# Binder mutations against a Nocardioides DUF4242 protein

The target is a DUF4242 domain-containing protein from Nocardioides.

Target sequence: MSRGLPDSDRPGPPYVPRIDTIREHQVFLVERYQPGATLADVRASVARLDALRSQHGTVRHVSSTLVPREEAVFALFVADSVDAVIRLNRAAGLQVDRVVTGVYLTAGAHVEGVP

Starting minibinder: MLSEEDFDELEELLDEMEELMDDKNNPGFKKLPPEIQKRFKRGHRFFRRYFEELREEAESGEEDEEALEYAYINLKSQVERRFKKLVELLEKSQ

Backbone model:
């Protein structure tokens, strides 16, 4: 009767990051001052990081954000340690100015707890 | 592989860029908006510092050669792009 049951005939996945899964992972934010960097430069750095993934299995690059006004790139990683993040970035030929730990949240995340 | 000639080439570009920002060599730089002057000066100090770090790492022989080459290529590309932008701004300010 109702089509409210799981939409198994719909191919698109629900695109909502699972906030509880993110809370279970320590994240590291790498700050790089990169004067004059372009989106193409950032794309190349991401490709380099991805190419090295198999050699650095305890580190996963999550995202990179170019902030042109600040002349900076902020790259987010999930990893076992700061040292693992630094090693990956150095192997990719990327500078690491500062690494801070943090909690990664996505826009529109549902607030956990009693409604 | 990175050579002394590679580092000499990049150092020369950094020196040329510095000359464009020097009052004695190019008084037009002081005519740019102050925030633009500050941005180029800050960027040049960073390029110079990072350049020296890469040169030192290459001389030590302890770093991954492929990573050093990639870092050098990235730095040189950023310096070249910034140099071109500076020239464009100086030409518009005449």
């Amino acid at each position: 009767m109702s089509r409210g049951l799981p939409d198994s005939d719909r191919p698109g996945p629900p695109y909502v990051p699972r906030i509880d899964t993110i809370r279970e992972h320590q994240v590291f934010l790498v700050e790089r001052y990169q004067p004059g960097a372009t989106l193409a430069d950032v794309r190349a750095s991401v490709a380099r990081l991805d190419a090295l993934r198999s050699q650095h299995g305890t580190v996963r690059h999550v995202s990179s954000t170019l902030v042109p006004r600040e002349e900076a790139v902020f790259a987010l990683f999930v990893a076992d340690s700061v040292d693992a993040v630094i090693r990956l970035n150095r192997a990719a030929g990327l500078q690491v100015d500062r690494v801070v730990t943090g909690v990664y949240l996505t826009a529109g995340a549902h607030v956990e707890g009693v409604p | 592989m990175l050579s002394e000639e590679d580092f000499d080439e990049l150092e020369e570009l950094l020196d040329e860029m510095e000359e464009l920002m020097d009052d004695k060599n190019n008084p037009g730089f002081k005519k740019l908006p102050p925030e633009i002057q500050k941005r180029f000066k800050r960027g040049h100090r960073f390029f110079r510092r990072y350049f020296e770090e890469l040169r030192e790492e290459a001389e030590s022989g302890e770093e991954d050669e492929e990573a050093l080459e990639y870092a050098y290529i990235n730095l040189k590309s950023q310096v070249e792009r910034r140099f071109k932008k500076l020239v464009e701004l100086l030409e518009k300010s005449q």

Every structure and outcome here is a prediction, and no binding has been measured.

## Round 1: Tyr50→Gln

Tyr50, in the binder's third helix, rests against target Gln95. With glutamine here the design ranks worse than the start and cannot be placed reliably on the target. A flexible amide may be a poor substitute for a flat ring.

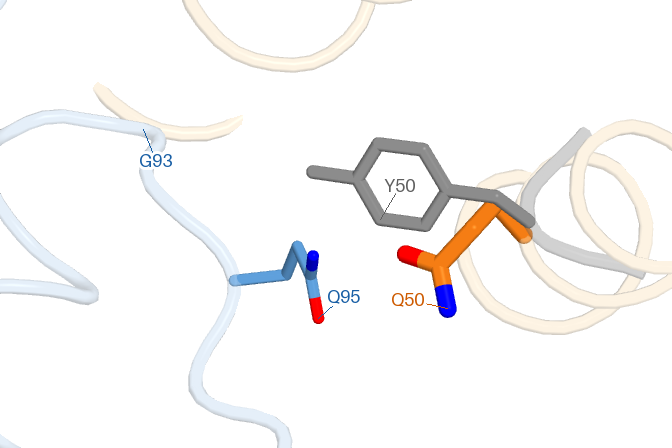
Tyr50→Gln near target Gly93 and Gln95, with the old side chain gray, the new one orange and target residues blue. Only one of the repeated predictions is pictured each time, with dashes for its possible hydrogen bonds; the text goes by what most predictions agree on, which may be fewer bonds.

## Round 2: Tyr50→Glu

The same tyrosine beside target Gln95 becomes an acid. This is predicted to be damaging, and the binding mode is uncertain. Since neutral glutamine also fares poorly, the missing ring is a likelier cause than charge alone.

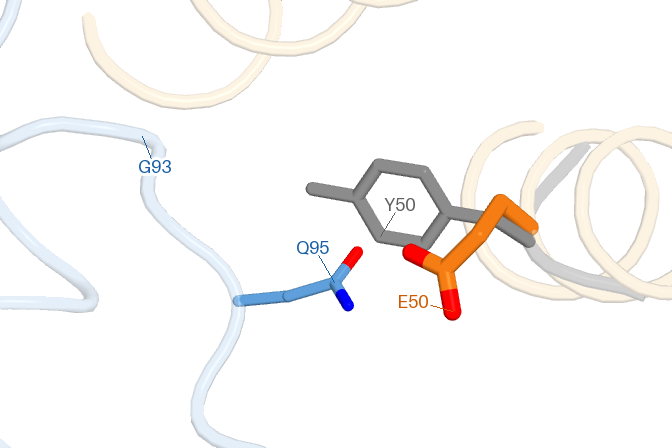
Tyr50→Glu near target Gly93 and Gln95.

## Round 3: Glu66→Ala/Gln78→Glu

In the binder's fourth helix, Glu66 forms a salt bridge with target Arg48, while Gln78 grazes target Gln34 and Pro35. The modelled interface deteriorates, leaving no dependable placement. Alanine cannot keep the salt bridge, and Glu78 would bring negative charge near target Asp41, so either mutation could be responsible.

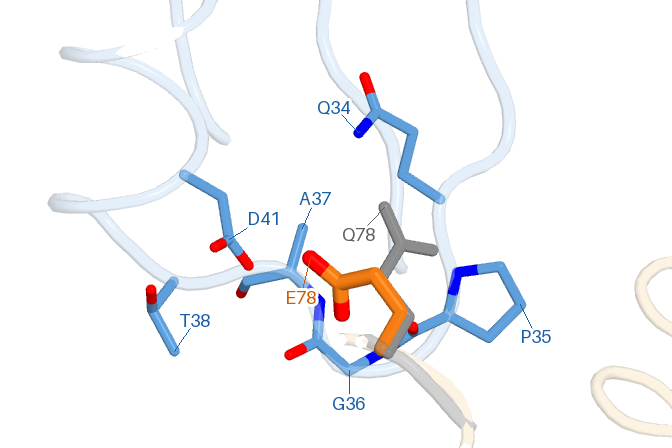
Gln78→Glu laid onto the earlier design's pose, beside target Gln34 through Thr38 and Asp41.

## Round 4: Tyr70→Lys

Tyr70, in the binder's fourth helix, lies against target Arg48 and Gly93. Lysine is predicted to be strongly deleterious, and the model settles on no clear arrangement. Losing the broad ring and placing a positive charge beside an arginine may both contribute.

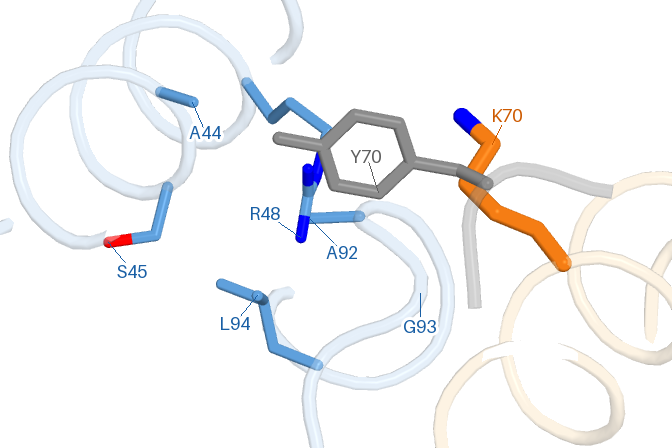
Tyr70→Lys among target Ala44, Ser45, Arg48 and Ala92 through Leu94.

## Round 5: Phe47→Tyr/Ala71→Leu

Phe47 in the binder's third helix covers target Pro35, and Ala71 in the fourth meets target Gly93. The pair ranks far worse, with no trustworthy docking. Both side chains grow, so crowding is plausible, though their effects cannot be separated. The start remains the working design.

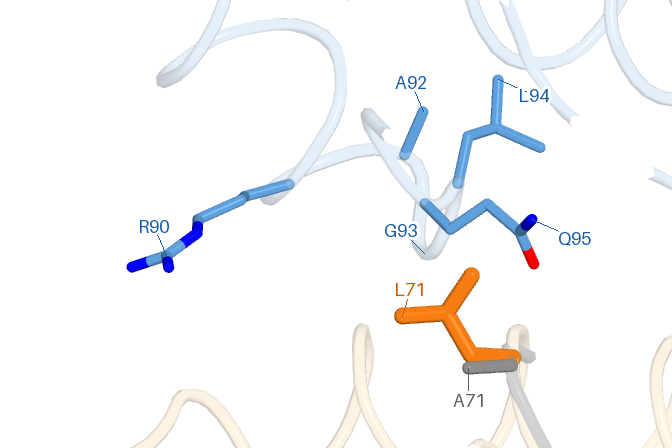
Ala71→Leu laid onto the earlier design's pose, near target Arg90 and Ala92 through Gln95.

## Round 6: Tyr50→His

Histidine replaces the binder tyrosine that leans on target Gln95. The modelled interface improves, and this becomes the working design.

His50 keeps the Gln95 contact, reaches target Tyr33 and hydrogen-bonds to target Asp97. Binder Arg49 gains a salt bridge with that aspartate, while binder Phe46 loses target Pro35 and Gln95. Histidine probably suits the site because it retains a ring, unlike glutamine or glutamate, and offers a hydrogen-bond donor at shorter reach than tyrosine.

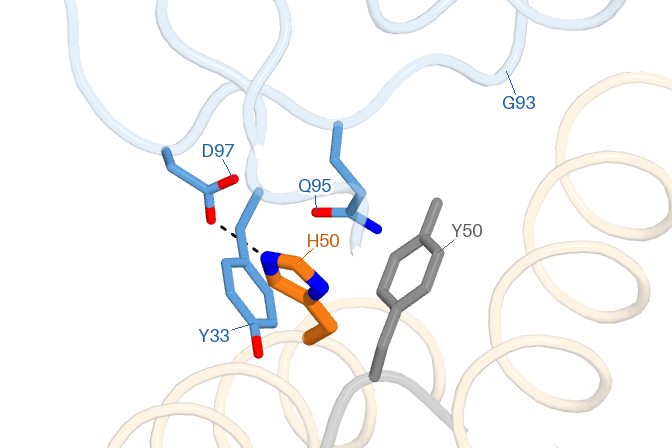
Tyr50→His with target Tyr33, Gly93, Gln95 and Asp97.

## Round 7: Gln78→Asn

Binder Gln78 now brushes target Tyr33, Gln34 and Pro35. Shortening it to asparagine ranks worse than the working design.

Asn78 makes only glancing contacts, with target Gln34 through Ala37 and Asp41. Elsewhere, binder Arg39 leaves target Glu71, and binder Glu57 loses its salt bridge with target Arg90. These losses may reflect a shift of the whole binder.

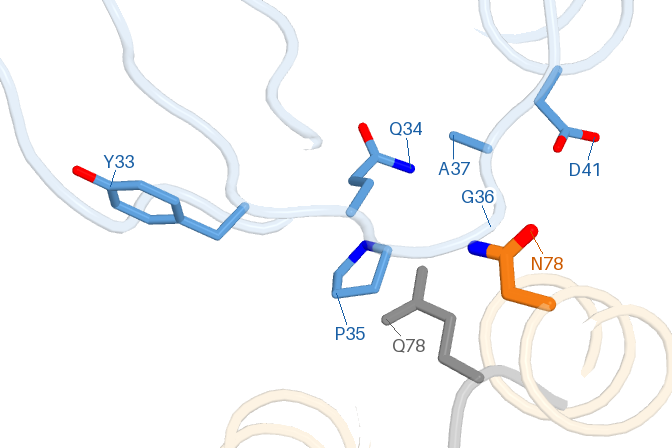
Gln78→Asn beside target Tyr33 through Ala37 and Asp41.

## Round 8: Glu63→Ile

Glu63 sits in the loop before the binder's fourth helix and has no lasting contact with the target. Isoleucine is predicted to be advantageous and joins His50 in the working design.

Ile63 nestles against target Arg90. An arginine has a hydrocarbon stem as well as a charged tip, and covering that stem may be worth more than an acid that finds no steady partner.

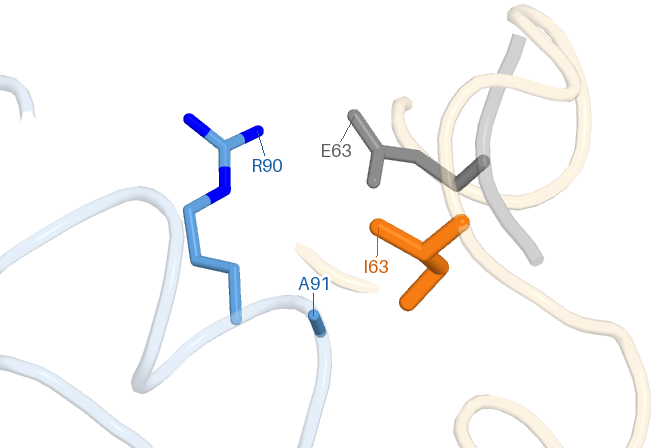
Glu63→Ile beside target Arg90 and Ala91.

## Round 9: Arg42→Leu

Arg42, in the binder's third helix, only skims target Glu31, Tyr33 and Glu71. Leucine is predicted to destabilize the complex substantially.

Leu42 makes no persistent target contact. Binder Arg39 and Arg81 gain salt bridges with target Glu71 and Asp41 respectively, so the contacts explain the drop poorly. Arginine may supply useful positive charge near this acidic patch even without close pairing.

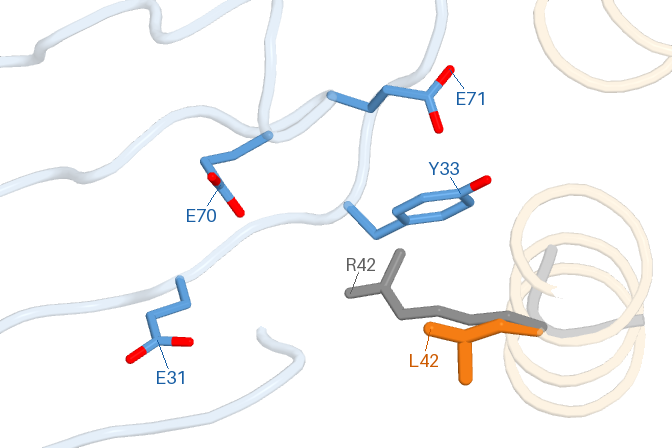
Arg42→Leu near target Glu31, Tyr33, Glu70 and Glu71.

## Round 10: Arg42→His/His50→Tyr

Binder Arg42 hovers by the same acidic patch, while His50 touches target Tyr33 and Gln95 and hydrogen-bonds to target Asp97. Together the mutations rank far worse.

His42 contacts target Tyr33, but the restored Tyr50 keeps only Gln95. Binder Arg49 loses target Asp97, and binder Phe47 loses Tyr33. The result fits the earlier preferences for Arg42 and His50, without showing how much each mutation costs.

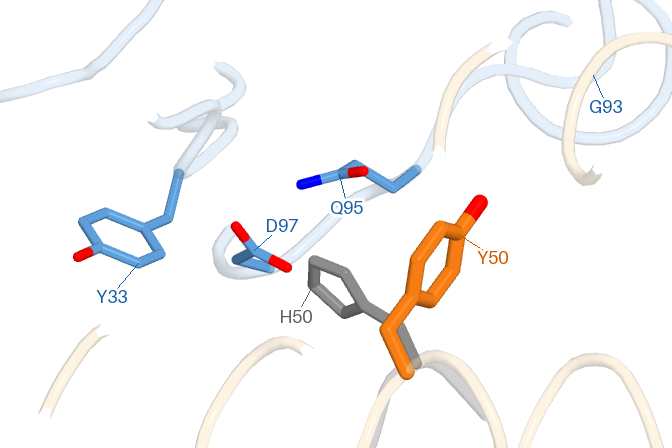
His50→Tyr with target Tyr33, Gly93, Gln95 and Asp97.

## Round 11: Phe46→Tyr/Gln78→Ser

Phe46, in the binder's third helix, sits against target Tyr33 and Asp97, and Gln78 lightly touches target Tyr33 through Pro35. The combination is predicted to be severely damaging.

Tyr46 hydrogen-bonds to Asp97 and the Tyr33 backbone, while Ser78 stays marginal. However, binder Phe47 loses its packing with Tyr33, His50 its packing with Asp97, and Arg82 its hydrogen bond to Tyr33. The new bonds may come at the neighbors' expense, though this round cannot single out either mutation.

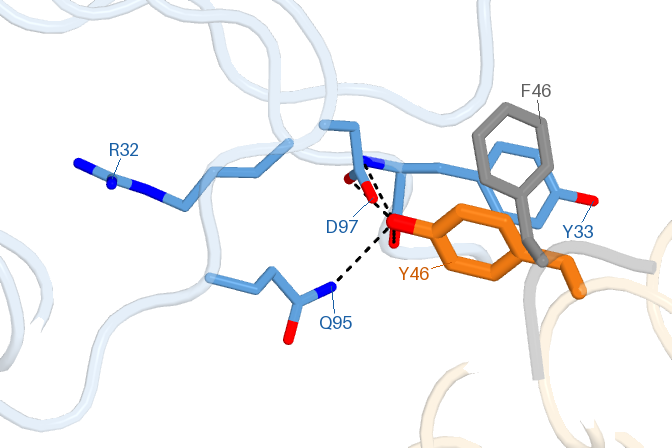
Phe46→Tyr with target Arg32, Tyr33, Gln95 and Asp97.

## Round 12: Tyr70→Leu

Binder Tyr70, resting on target Arg48, becomes leucine. The modelled interface deteriorates sharply, and the binder's position is unresolved. Leucine brings no charge, so this result and the lysine one together suggest that the site wants something tyrosine offers, perhaps a flat face and a polar tip.

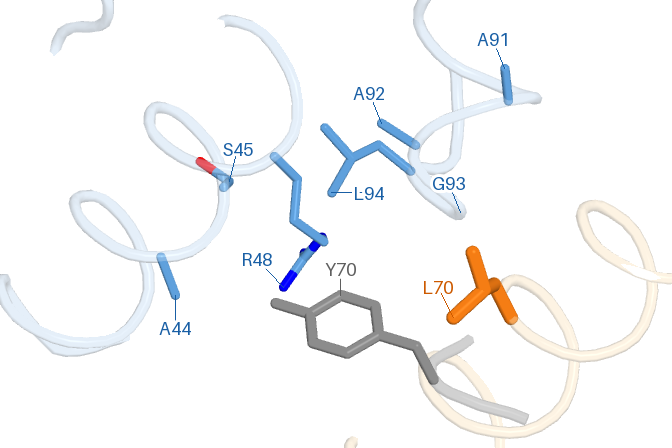
Tyr70→Leu among target Ala44, Ser45, Arg48 and Ala91 through Leu94.

## Round 13: Phe46→Tyr

This time the binder phenylalanine against target Tyr33 and Asp97 changes alone. The design ranks far worse, so Ser78 is not needed for a large drop.

Tyr46 again hydrogen-bonds to the Tyr33 backbone, and it now touches target Pro35 instead of Asp97. Binder Phe47 loses Tyr33, and Asp97 loses its hydrogen bond with binder His50 and its salt bridge with binder Arg49. In both Tyr46 variants, the added hydroxyl seems to unsettle the surrounding cluster.

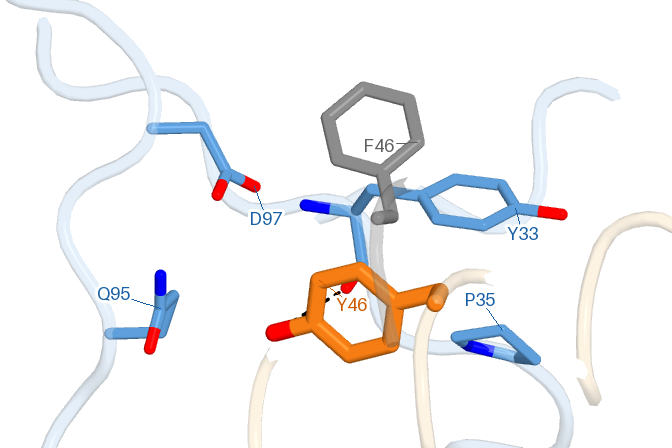
Phe46→Tyr with target Tyr33, Pro35, Gln95 and Asp97.

## Round 14: Gly43→Glu

Gly43, in the binder's third helix, makes faint contact with target Tyr33. Glutamate here is predicted to be highly deleterious.

Glu43 presses against target Pro35 and Glu71, bringing like charges together. Binder Arg42 and Arg81 gain salt bridges, but Phe46 and His50 lose packing with target Asp97, and Phe47 with Tyr33. Repulsion and added bulk are both plausible causes.

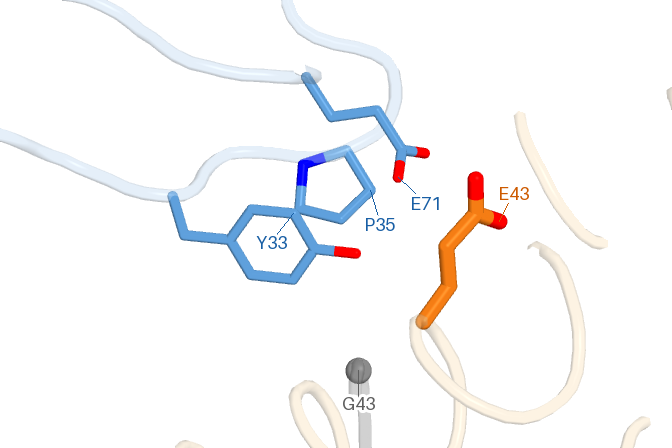
Gly43→Glu with target Tyr33, Pro35 and Glu71.

## Round 15: Glu57→Asp/Tyr70→Phe

Glu57, in the binder's third helix, pairs with target Arg90, and Tyr70 lies along target Arg48. This variant is predicted to destabilize the complex markedly.

Asp57 preserves the salt bridge, and Phe70 touches target Ala44 and Leu94 as well as Arg48. The contacts offer no clear explanation. The lost tyrosine hydroxyl may matter, but neither mutation is tested alone.

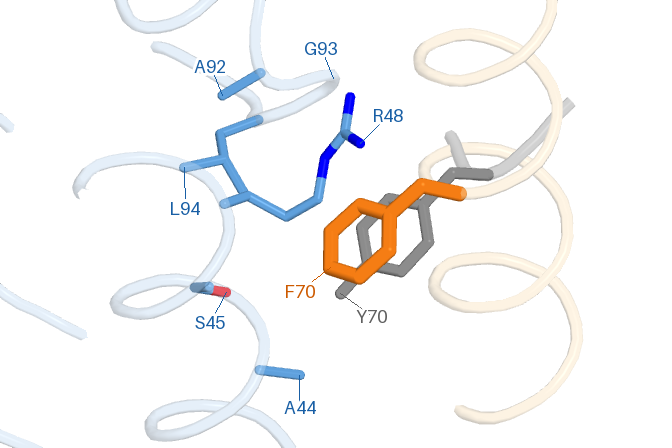
Tyr70→Phe among target Ala44, Ser45, Arg48 and Ala92 through Leu94.

## Round 16: Glu57→Asp/Glu66→Asp

Binder Glu57 and Glu66 form salt bridges with target Arg90 and Arg48, respectively. Shortening both is predicted to be beneficial, and the pair is carried into the working design.

Each aspartate keeps its partner, so the contacts do not account for the gain. Shorter side chains may give up less freedom on pairing, though neither mutation can be credited separately. Asp57's presence here makes Phe70 the likelier liability in round 15.

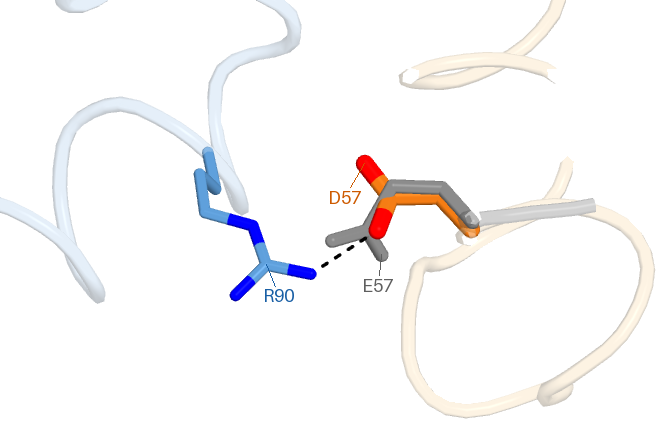
Glu57→Asp beside target Arg90.

## Round 17: Phe47→Lys

Binder Phe47 spans target Tyr33 and Pro35. With lysine, the design ranks far below the working design.

Lys47 stays against Tyr33 and hydrogen-bonds to its backbone, but gives up Pro35. Binder His50 loses Tyr33, while binder Arg49 and Arg82 lose their salt bridges with target Asp97 and Glu71. A nonpolar ring probably fits between tyrosine and proline better than a charged chain does.

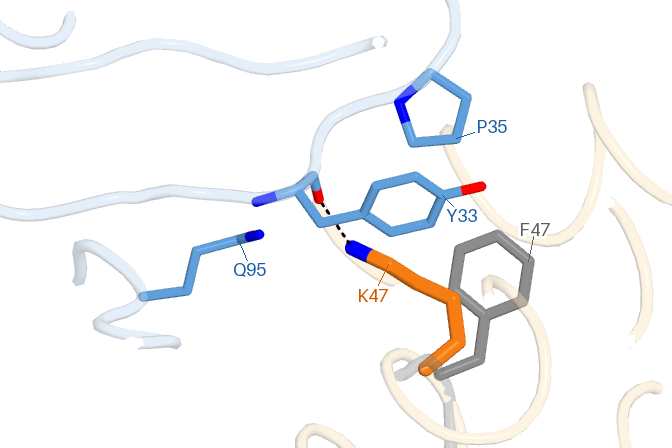
Phe47→Lys with target Tyr33, Pro35 and Gln95.

## Round 18: Phe47→Tyr/Tyr70→Trp

Binder Phe47 contacts target Tyr33 and Pro35, and Tyr70 contacts target Arg48 and Gly93. Enlarging both rings is predicted to be very damaging.

Tyr47 hydrogen-bonds to the Pro35 backbone but leaves Tyr33, and Trp70 additionally reaches target Ala44 and Leu94. Binder His50 loses Tyr33, and binder Gln78 and Arg81 lose Pro35. The larger rings may displace their neighbors, although the blame cannot be divided between them.

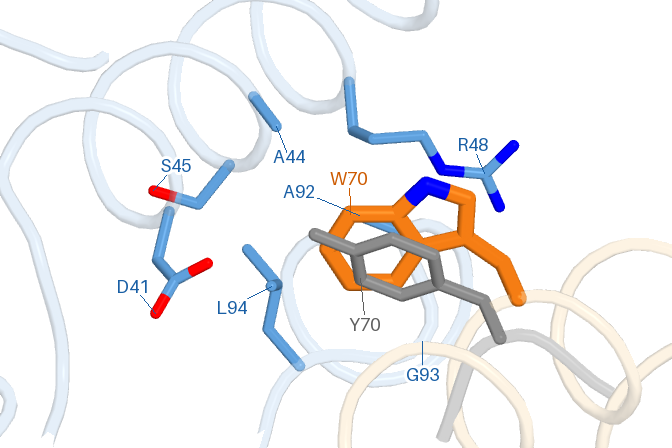
Tyr70→Trp among target Asp41, Ala44, Ser45, Arg48 and Ala92 through Leu94.

## The final design

The best design overall carries Tyr50→His/Glu57→Asp/Glu63→Ile/Glu66→Asp. It ranks far better than the start, and its interface is predicted with confidence.

Final sequence: MLSEEDFDELEELLDEMEELMDDKNNPGFKKLPPEIQKRFKRGHRFFRRHFEELREDAESGEIDEDALEYAYINLKSQVERRFKKLVELLEKSQ

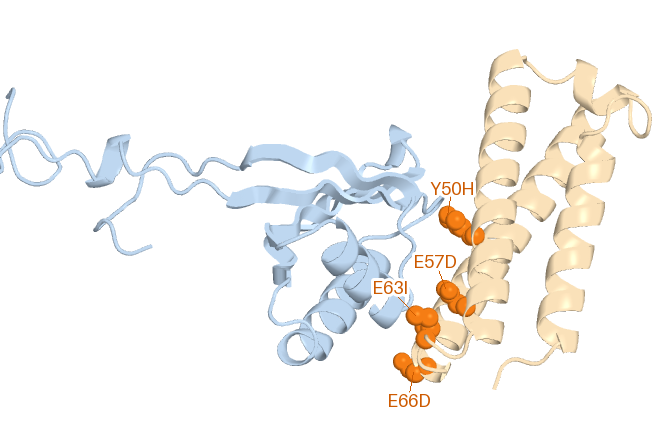
The final complex, with the target pale blue, the binder pale orange and side chains that differ from the start as orange spheres.

## What this target wants

The predictions favor a cluster of rings on the binder's third helix around target Tyr33, Pro35, Gln95 and Asp97. Phenylalanine suits positions 46 and 47, and histidine at 50 combines packing with a hydrogen bond to Asp97, supported by binder Arg49.

At target Arg90, they favor binder Asp57 for the charge and Ile63 for nonpolar contact. At target Arg48, they favor binder Asp66 and Tyr70, with the aspartates supported only as a pair. Every variant replacing Tyr70 ranks far worse, though phenylalanine and tryptophan appear only alongside other mutations.

Arginine is preferred at binder position 42 despite its light contacts, and binder Arg39 and Arg82 also attend target Glu71. Binder Gln78 and Arg81 meet target Pro35. Keeping binder Gly43 and Ala71 small looks prudent, although the evidence is limited.

The predictions argue against an acid at binder position 43, a hydroxyl at 46, lysine at 47 or 70, and glutamine or glutamate at 50. Extra hydrogen bonds and salt bridges appear in many poorly ranked variants, and they do not seem to repay disturbing the cluster around target Tyr33 and Asp97.